Substitutions in an antibody Fv modelled against a Spirochaeta aurantia protein

The starting design is an antibody Fv that sits across a loop and neighboring helices of its target, the uncharacterized 12.7 kDa protein in the trpE 5' region of Spirochaeta aurantia. All structures and binding outcomes described here are computed predictions, not measurements.

Target sequence: MATDASYAAFVVDQAGPRLRVRVGRMFGEYALYVDEKVVGFLCDNRTLLKPTDAGREFFENPEIGHPYPGAKDYWVADDVVEEAPRFQDLLRVTAAALPAPKPRKAKTKTPGAQP

Starting design: VH: QVQLVQSGAEVKKPGASVKVSCKASGYTFTDDYMNWVRQAPRQGLEWMGMILPRYGLTRYAQKFKDRVTMTRDTSTSTVYMELSSLRSEDTAVYYCAREYRKSASDYYIDYWGQGTLVTVSS VL: DIVMTQTPLSLSVTPGQPASISCRSSESLLFSNGKNYLYWYLHKPGQPPQLLIYLASNRASGVPDRFSGSGSGTDFTLKISRVEAEDVGVYYCMQLFNEVSTFGGGTKVEIK

Structure prediction before any mutation:
Amino acid sequence: MATDASYAAFVVDQAGPRLRVRVGRMFGEYALYVDEKVVGFLCDNRTLLKPTDAGREFFENPEIGHPYPGAKDYWVADDVVEEAPRFQDLLRVTAAALPAPKPRKAKTKTPGAQP
Amino acid sequence: QVQLVQSGAEVKKPGASVKVSCKASGYTFTDDYMNWVRQAPRQGLEWMGMILPRYGLTRYAQKFKDRVTMTRDTSTSTVYMELSSLRSEDTAVYYCAREYRKSASDYYIDYWGQGTLVTVSS
Amino acid sequence: DIVMTQTPLSLSVTPGQPASISCRSSESLLFSNGKNYLYWYLHKPGQPPQLLIYLASNRASGVPDRFSGSGSGTDFTLKISRVEAEDVGVYYCMQLFNEVSTFGGGTKVEIK
């Protein structure tokens, strides 16, 4: 399994800059962050988002995917990603439904500690 | 013909609150952000925050986050901006402004309300 | 927050002469899609602000072609090829690069 860097770049472009979006690398795959919250994963050139009640209305019959064996159910959002305004709204409501990340304390200079 | 019509001028005492309304017409109200911007006398434009009306999701400038509340009523296509604990330096013209999402990557604030003068004086 | 710095603070221009306004941002406004999220507004006395230029270089609907925007990254310019009496007002640059928008301090344009 792997996700192309060009696919990850495409997803970030579709999310636009207005929303604080980034990806973090995961051994050939990516974590997707909104407001420093993990909202999903990019795996096998597909976008997998955490299910939320607010996000449900963006899907008629969502396909279920898993970013790794034993993971919880995620929604495959590839069709939504193609419609950037809809994708942006889905990201916003998903992030709003998730708890804020806790601030990290500075400890040491570790080059690989950050995405 | 996009139109944003704001409530009338208000005079307030320090420590009070003000709630300015902005009624939108001529577009799909729930699809576009609504921004709030103010201008104090002899000062520049200052962005206060925005709301996405479909979901009521807001973002505020750090300066205002503890005193501002933005809300909407989708049945009347109206957004509200409430500023509390008013000070004399809050005397300004307050504008609502629509942020049009033309496409995935193309967005801009294009239409503005007429402005609402709020005067805070002791 | 992204700090937007405009120069000059004011311009006094003979009618029909060009004018140029600079805007610099404390962070790059260039997104990975190749677009710069920089905007220009004119605020005339007694009127709400008016959008002139979006995404650094695109004229808004109804804006005369004497207005042009250019630049990328952190450095941007608004040019007026021939200033007219109706161009009097305060010009602002503004960014929509991230969730918190900011304006420049403004440039007052007057006719000599």
């Amino acid at each position: 399994m792997a996700t192309d860097a060009s696919y990850a770049a495409f997803v970030v472009d579709q999310a636009g800059p207005r929303l604080r979006v980034r990806v973090g690398r995961m051994f050939g795959e990516y974590a997707l962050y909104v407001d420093e919250k993990v909202v999903g994963f990019l795996c096998d050139n597909r976008t997998l988002l955490k299910p939320t009640d607010a996000g449900r209305e963006f899907f008629e019959n969502p396909e279920i995917g898993h970013p790794y064996p034993g993971a919880k159910d995620y929604w495959v959002a590839d069709d939504v990603v193609e419609e950037a305004p809809r994708f942006q709204d889905l990201l916003r409501v998903t992030a709003a439904a998730l708890p804020a990340p806790k601030p990290r304390k500075a400890k040491t200079k570790t080059p690989g500690a950050q995405p | 013909q996009v139109q944003l019509v704001q409530s009338g001028a208000e005079v307030k005492k320090p420590g009070a609150s003000v709630k300015v309304s902005c009624k939108a017409s001529g577009y799909t109200f729930t699809d576009d952000y609504m921004n709030w911007v103010r201008q104090a006398p002899r000062q520049g434009l200052e962005w206060m925050g925005m709301i996405l009306p479909r979901y009521g999701l807001t973002r505020y400038a750090q300066k205002f986050k503890d005193r501002v509340t933005m809300t909407r009523d989708t049945s009347t296509s109206t957004v509200y901006m409430e500023l509390s604990s008013l000070r004399s330096e809050d005397t300004a013209v307050y504008y609502c402004a629509r942020e049009y999402r033309k496409s995935a990557s193309d967005y801009y604030i294009d239409y503005w309300g007429q402005g609402t003068l709020v005067t805070v004086s002791s | 927050d992204i700090v937007m710095t405009q120069t000059p603070l004011s311009l006094s221009v003979t009618p029909g002469q060009p004018a140029s306004i600079s805007c610099r941002s404390s962070e790059s406004l260039l997104f990975s899609n190749g677009k710069n999220y920089l905007y220009w507004y004119l605020h005339k006395p007694g009127q709400p602000p008016q959008l002139l230029i979006y995404l650094a270089s695109n004229r808004a609907s109804g804006v005369p072609d004497r207005f042009s925007g250019s630049g990328s990254g952190t450095d941007f310019t608004l040019k007026i090829s021939r200033v007219e009496a109706e161009d009097v007002g305060v010009y602002y640059c503004m960014q929509l690069f991230n969730e918190v928008s900011t304006f420049g301090g403004g440039t007052k344009v007057e006719i000599k």

Binder residues are marked HC (heavy chain) or LC (light chain), and unmarked residues belong to the target. Numbering is sequential along each chain.

In the target loop, Pro17 rests against several aromatic binder residues, while Arg18 forms a salt bridge with HC Glu99 and hydrogen bonds with the CDR-L3 backbone. The heavy chain also covers the helix bearing Asp89, Arg92 and Val93. Each candidate is compared with the best design so far, called the working design.

Candidate 1 carries LC p.Glu99Tyr in CDR-L3. The glutamate holds Arg18 through backbone hydrogen bonds but lies near the like-charged Asp35. The predicted effect is unfavorable for binding. The tyrosine reaches toward Arg20 and Gly112, and its backbone leaves Arg18. Losing those bonds probably outweighs any relief of repulsion.

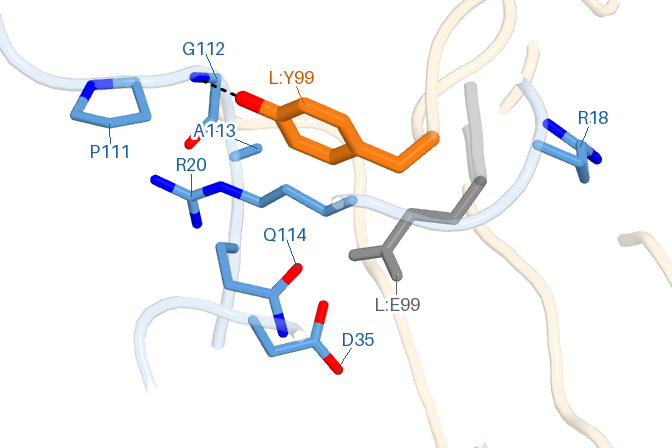
LC p.Glu99Tyr is shown with the old side chain in gray, the new one in orange, and target residues including Arg18, Arg20, Asp35 and Gly112 in blue. Each close-up shows one of several predicted models, with close polar atoms joined by dashes; the text goes by what most predictions agree on, which may be fewer bonds.

Candidate 2 combines HC p.Tyr33Leu in CDR-H1 with LC p.Glu99Lys. The tyrosine lies against Arg92 and hydrogen-bonds to it, and the glutamate holds Arg18. When both are introduced, the modelled complex is weaker. The lysine pairs with Asp35 and keeps one backbone bond to Arg18, but the leucine scarcely reaches Arg92. The missing tyrosine may cost more than the new charge pair returns, although neither change is isolated.

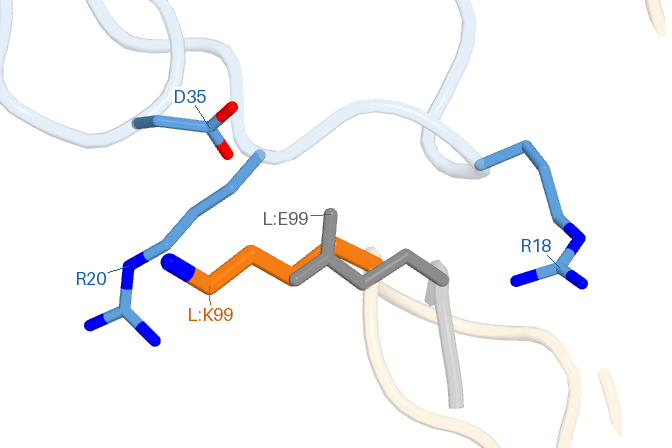
LC p.Glu99Lys is shown with Arg18, Arg20 and Asp35.

Candidate 3 carries LC p.Asn98Ser, at a CDR-L3 position whose backbone bonds to Arg18. Predicted affinity after the substitution is essentially unchanged, so the starting design remains the working design. Serine makes the same bond, presumably because it requires only the main chain.

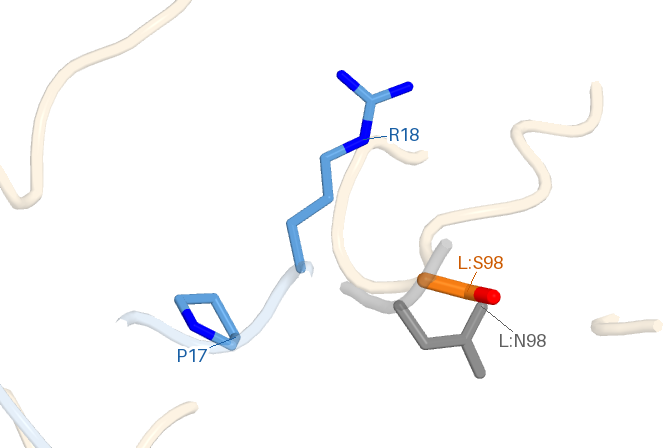
LC p.Asn98Ser is shown with Pro17 and Arg18.

Candidate 4 joins HC p.Tyr55Ser to LC p.Asn98Ser. The CDR-H2 tyrosine bonds to Glu57 and touches Phe58, Asp89 and Val93, while the asparagine backbone bonds to Arg18. The computed effect is favorable for binding, and both substitutions enter the working design. HC Ser55 only grazes Val93, but HC Arg54 now meets Phe58 and pairs with Asp89, and HC Leu52 settles against Arg92. Since the LC change is neutral alone, the gain probably comes from the smaller HC residue making room for its neighbors.

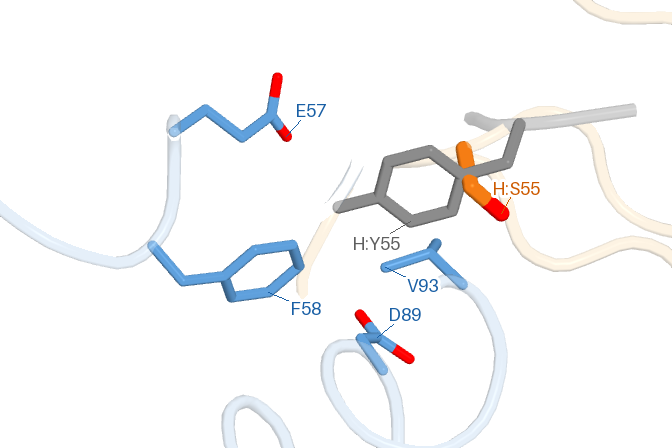
HC p.Tyr55Ser is shown with Glu57, Phe58, Asp89 and Val93.

Candidate 5 combines HC p.Arg101Glu in CDR-H3 with LC p.Phe97Tyr in CDR-L3. The arginine touches Pro85 and pairs with Asp89, and the phenylalanine brushes Pro17 and Arg18. With both introduced, the predicted complex is much weaker. The tyrosine rests on Pro17 and the glutamate on Pro85, but Asp89 loses its salt bridges to HC positions 54 and 101. An acid facing Asp89 is a plausible cause, though the tyrosine may contribute.

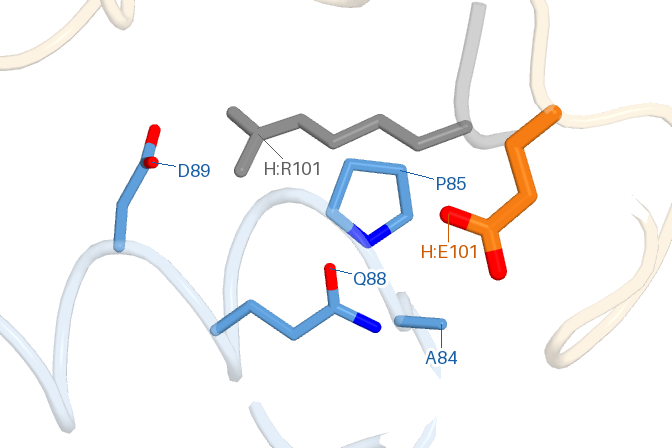
HC p.Arg101Glu is shown with Ala84, Pro85, Gln88 and Asp89.

Candidate 6 pairs HC p.Arg101Leu with LC p.Ser101Asp, replacing the same arginine and a CDR-L3 serine at the edge of Arg18. Expected affinity is about the same, and neither change is kept. The leucine lies against Ala84 and Pro85, and the aspartate forms a salt bridge with Arg18. That gain may offset the lost bridges to Asp89, or both changes may matter little.

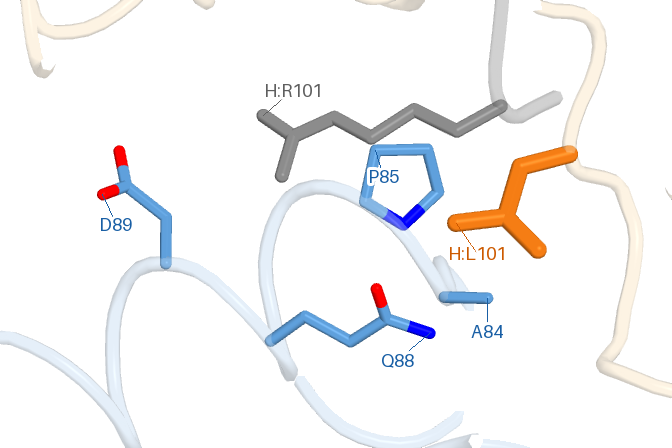
HC p.Arg101Leu is shown with Ala84, Pro85, Gln88 and Asp89.

Candidate 7 carries HC p.Arg54Tyr in CDR-H2. The arginine touches Phe58 and pairs with Asp89, despite lying near Arg86. The predicted effect on binding is unfavorable. Tyrosine contacts Phe58 and Asp89 and hydrogen-bonds to Arg86, but cannot form a salt bridge, and HC Arg59 also parts from Asp35. The neutral contacts apparently fail to make up for these losses.

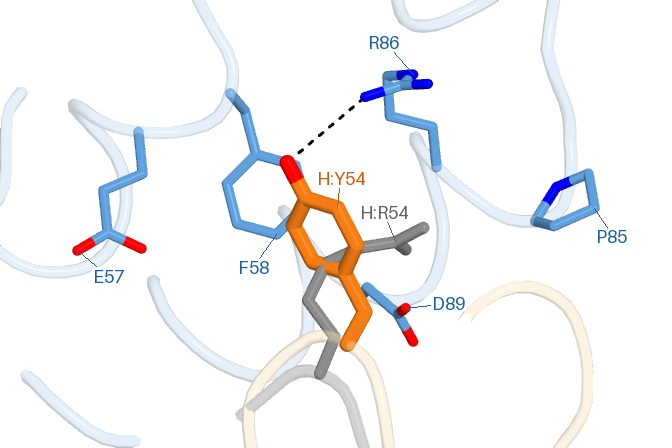
HC p.Arg54Tyr is shown with Phe58, Arg86 and Asp89.

Candidate 8 carries HC p.Arg59Asp, reversing a CDR-H2 charge that pairs with Asp35 and sits close to Arg92. When it is introduced, the modelled complex is weaker. The aspartate pairs with Arg92 instead, while packing is lost between HC Leu52 and Arg92 and between HC Glu99 and Arg18. Switching partners may disturb the surrounding fit.

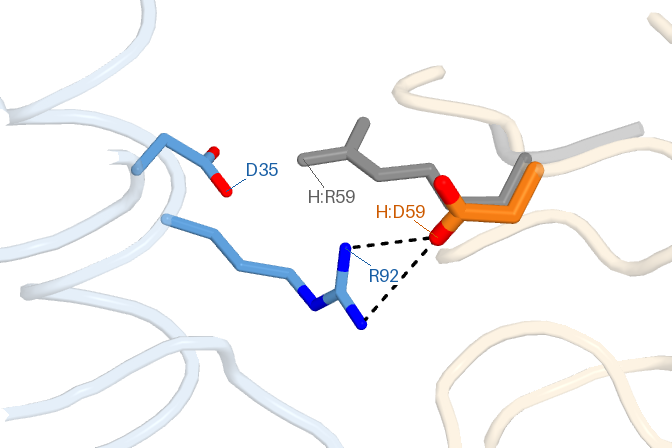
HC p.Arg59Asp is shown with Asp35 and Arg92.

Candidate 9 combines HC p.Leu52Ser in CDR-H2 with HC p.Ala104Ser in CDR-H3. The leucine rests on Arg92, and the alanine just reaches Asp13. Predicted affinity is greatly reduced. HC Ser52 bonds to Asp89 and HC Ser104 to Gln14, while HC Arg54 loses Phe58 and its salt bridge. Small polar contacts seem a poor exchange for the earlier CDR-H2 arrangement, but the two effects cannot be separated.

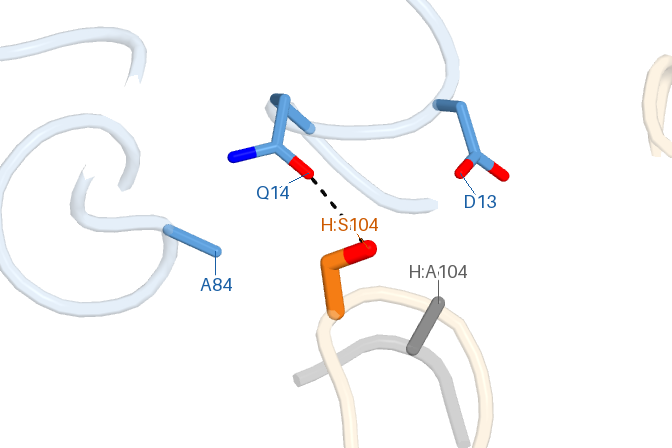
HC p.Ala104Ser is shown with Asp13, Gln14 and Ala84.

Candidate 10 carries HC p.Arg101Gln alone, replacing the arginine that contacts Pro85 and Asp89. The computed effect is roughly neutral for binding, and the arginine stays. Glutamine hydrogen-bonds to Gln88, and HC Ser55 picks up Asp89. This salt bridge therefore appears replaceable, as does the one from HC Arg59 to Asp35, which also disappears.

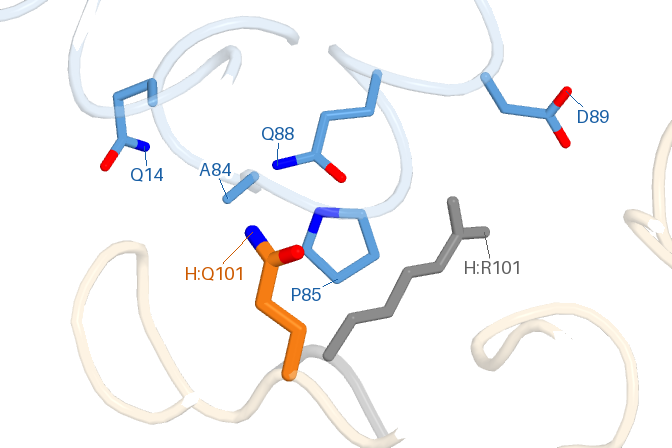
HC p.Arg101Gln is shown with Pro85, Gln88 and Asp89.

Candidate 11 combines HC p.Met50Gln in CDR-H2 with LC p.Ser101Asp. The methionine lies against Arg18, which the serine only skims. With both introduced, the predicted complex is about as tight as before, and neither is retained. The aspartate again pairs with Arg18, whereas the glutamine makes little contact. The added bridge may be balanced by lost packing and lost bridges to Asp35 and Asp89.

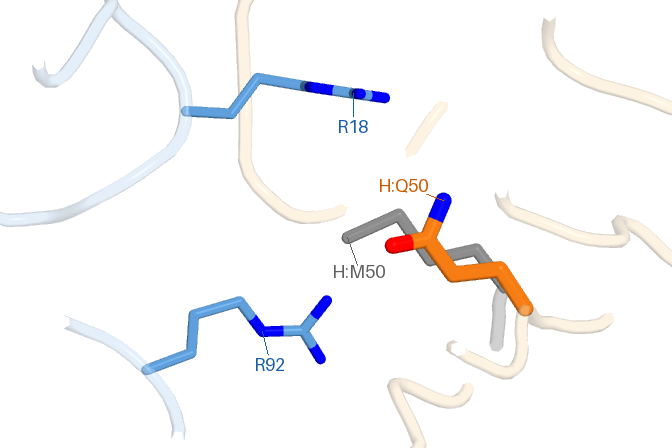
HC p.Met50Gln is shown with Arg18 and Arg92.

Candidate 12 carries HC p.Asp31Phe, at a CDR-H1 position in marginal contact with Pro85. Computed affinity after the substitution is reduced. The ring finds no lasting partner, and HC Arg54 shifts its salt bridge from Asp89 to Glu57. The loss may be indirect, as the local contacts do not explain it.

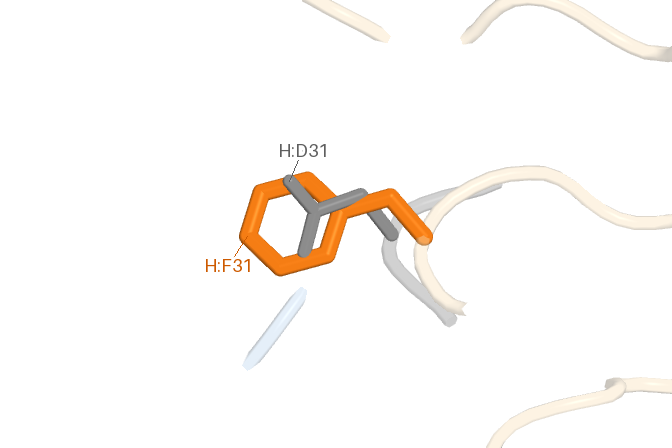
HC p.Asp31Phe is shown with no target residue near enough to be drawn.

Candidate 13 combines HC p.Asn35Glu in CDR-H1 with LC p.Asn33Lys in CDR-L1. The asparagines lightly touch Arg18 and Asp13, respectively. The predicted effect is unfavorable for binding. Both new residues form salt bridges with those partners, yet HC Leu52 loses Arg92 and HC Leu57 loses Val93 and Ala96. Charged groups are costly to remove from water, and these pairs may not repay that cost and the lost helix packing.

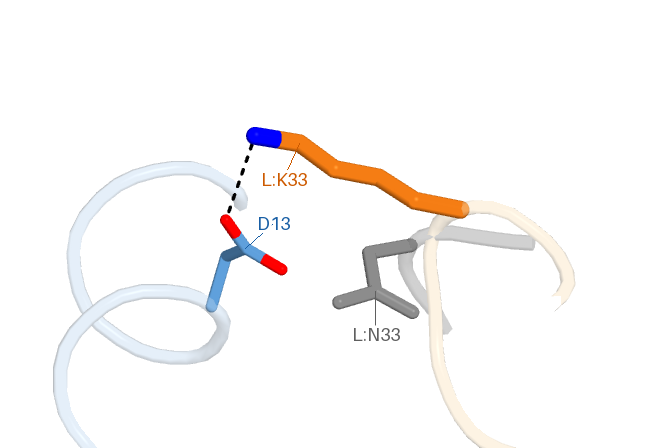
LC p.Asn33Lys is shown with Asp13.

Candidate 14 carries HC p.Glu99Tyr in CDR-H3, where the glutamate lies against Arg18 and forms a salt bridge with it. When the substitution is introduced, the modelled complex is far weaker. Tyrosine still touches Arg18 but offers no countercharge, and several CDR-H2 contacts also lapse. This single change suggests that Arg18 needs an acidic partner here.

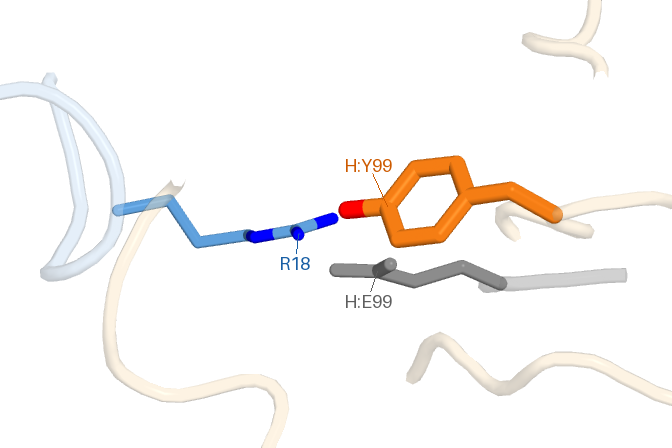
HC p.Glu99Tyr is shown with Arg18.

Candidate 15 pairs HC p.Arg101Ile with LC p.Glu99His. The arginine contacts Pro85 and Asp89, and the glutamate backbone holds Arg18. Expected affinity is reduced. Isoleucine keeps only Pro85, and histidine hardly reaches Arg18 or Arg20. Because other uncharged residues are tolerated at HC position 101, the lost backbone bonds are the likelier cause.

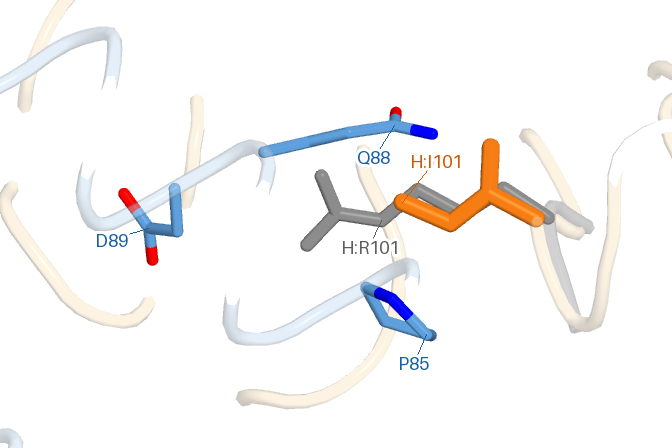
HC p.Arg101Ile is shown with Pro85, Gln88 and Asp89.

Candidate 16 combines HC p.Asp32Tyr with LC p.Glu99Tyr. The CDR-H1 aspartate has no stable target contact, and the glutamate bonds to Arg18 while lying near Asp35. The predicted effect is favorable for binding, and both join the working design. HC Tyr32 also lacks a steady partner. LC Tyr99, unlike in candidate 1, keeps the backbone bonds and lies against Arg18, Leu19, Asp35 and Arg92. Replacing repulsion with packing plausibly helps, but the different outcome may depend on HC Tyr32 or on the two serines adopted earlier.

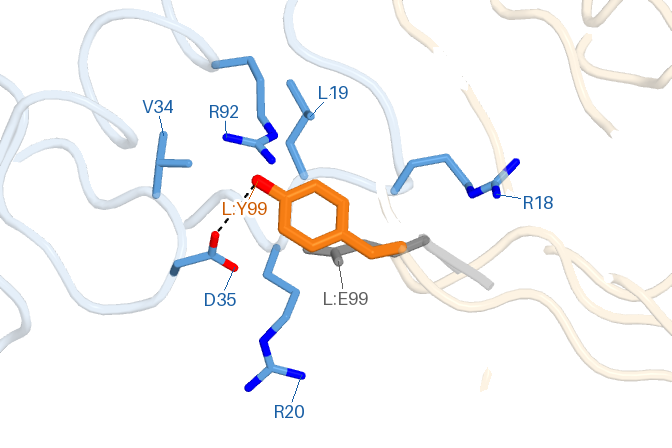
LC p.Glu99Tyr is shown with Arg18, Leu19, Asp35 and Arg92.

Candidate 17 carries LC p.Ser98His, replacing the serine whose backbone bonds to Arg18. When it is introduced, the computed complex is tighter, and the working design takes up the histidine. It makes a main-chain bond with Pro17 and both touches and hydrogen-bonds to Arg20, while HC Tyr33, HC Glu99 and HC Tyr107 close around Arg18. The larger polar side chain probably extends the hold on the target loop.

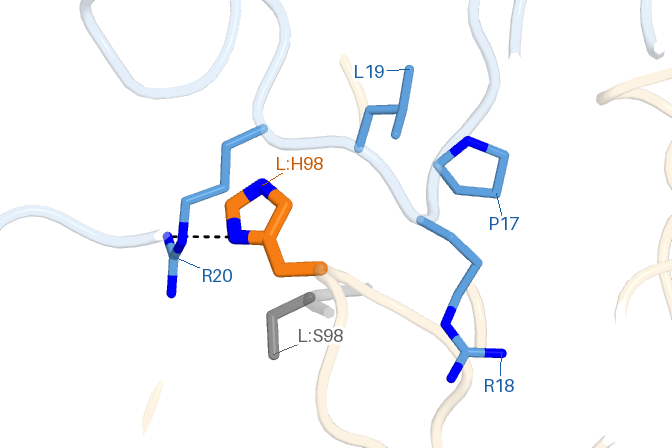
LC p.Ser98His is shown with Pro17, Arg18, Leu19 and Arg20.

Candidate 18 carries LC p.Asn33Tyr, at a position that now hydrogen-bonds to Asp13. Predicted affinity is about unchanged, and the asparagine stays. Tyrosine contacts Ala9 and Asp13 and bonds to the Phe10 backbone, but some heavy-chain packing against Arg18, Pro85 and Arg86 is lost. The gains and losses may cancel.

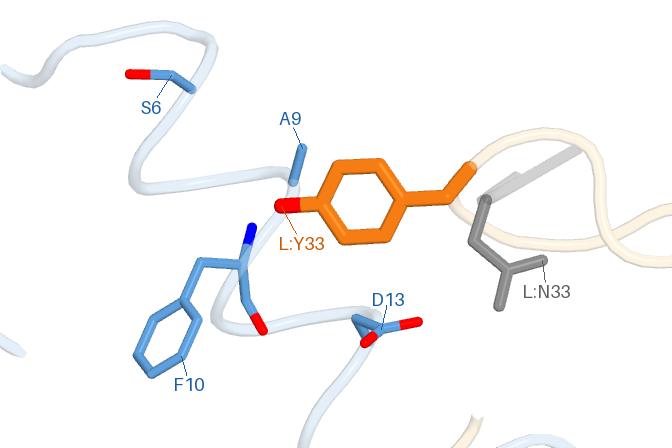
LC p.Asn33Tyr is shown with Ala9, Phe10 and Asp13.

The best design overall is candidate 17, which has a confidently modelled interface and is predicted to bind far better than the starting design. It differs from the start by HC p.Asp32Tyr, HC p.Tyr55Ser, LC p.Asn98His and LC p.Glu99Tyr.

Final design: VH: QVQLVQSGAEVKKPGASVKVSCKASGYTFTDYYMNWVRQAPRQGLEWMGMILPRSGLTRYAQKFKDRVTMTRDTSTSTVYMELSSLRSEDTAVYYCAREYRKSASDYYIDYWGQGTLVTVSS VL: DIVMTQTPLSLSVTPGQPASISCRSSESLLFSNGKNYLYWYLHKPGQPPQLLIYLASNRASGVPDRFSGSGSGTDFTLKISRVEAEDVGVYYCMQLFHYVSTFGGGTKVEIK

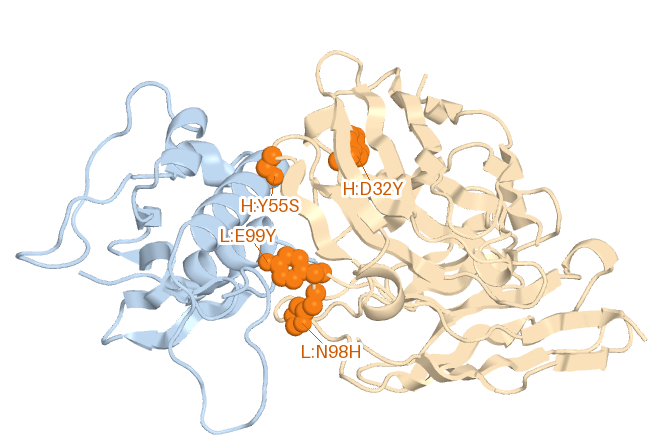
The whole final complex is shown with the target in pale blue, the binder in pale orange, and side chains that differ from the start as orange spheres.

The predictions favor a binder that encloses the target loop from Pro17 to Arg20. Arg18 is best served by an acid at HC position 99, packing from HC Tyr33, HC Met50 and HC Tyr107, and backbone bonds from LC position 99. Tyrosine suits that LC position when those bonds survive, and histidine at LC position 98 adds a hold on Arg20. Aromatic LC Phe31, LC Tyr37 and LC Phe97 surround Pro17.

Along the helix, the predictions favor arginine at HC position 54 facing Asp89, a small neighbor at HC position 55, and leucines at HC positions 52 and 57 against Arg92 and Val93. HC position 101 accepts glutamine as well as arginine, but an acid there is probably best avoided. The predictions also disfavor removing the charge of HC Glu99, placing phenylalanine at HC position 31, and adding hydrogen bonds or salt bridges at the expense of existing packing.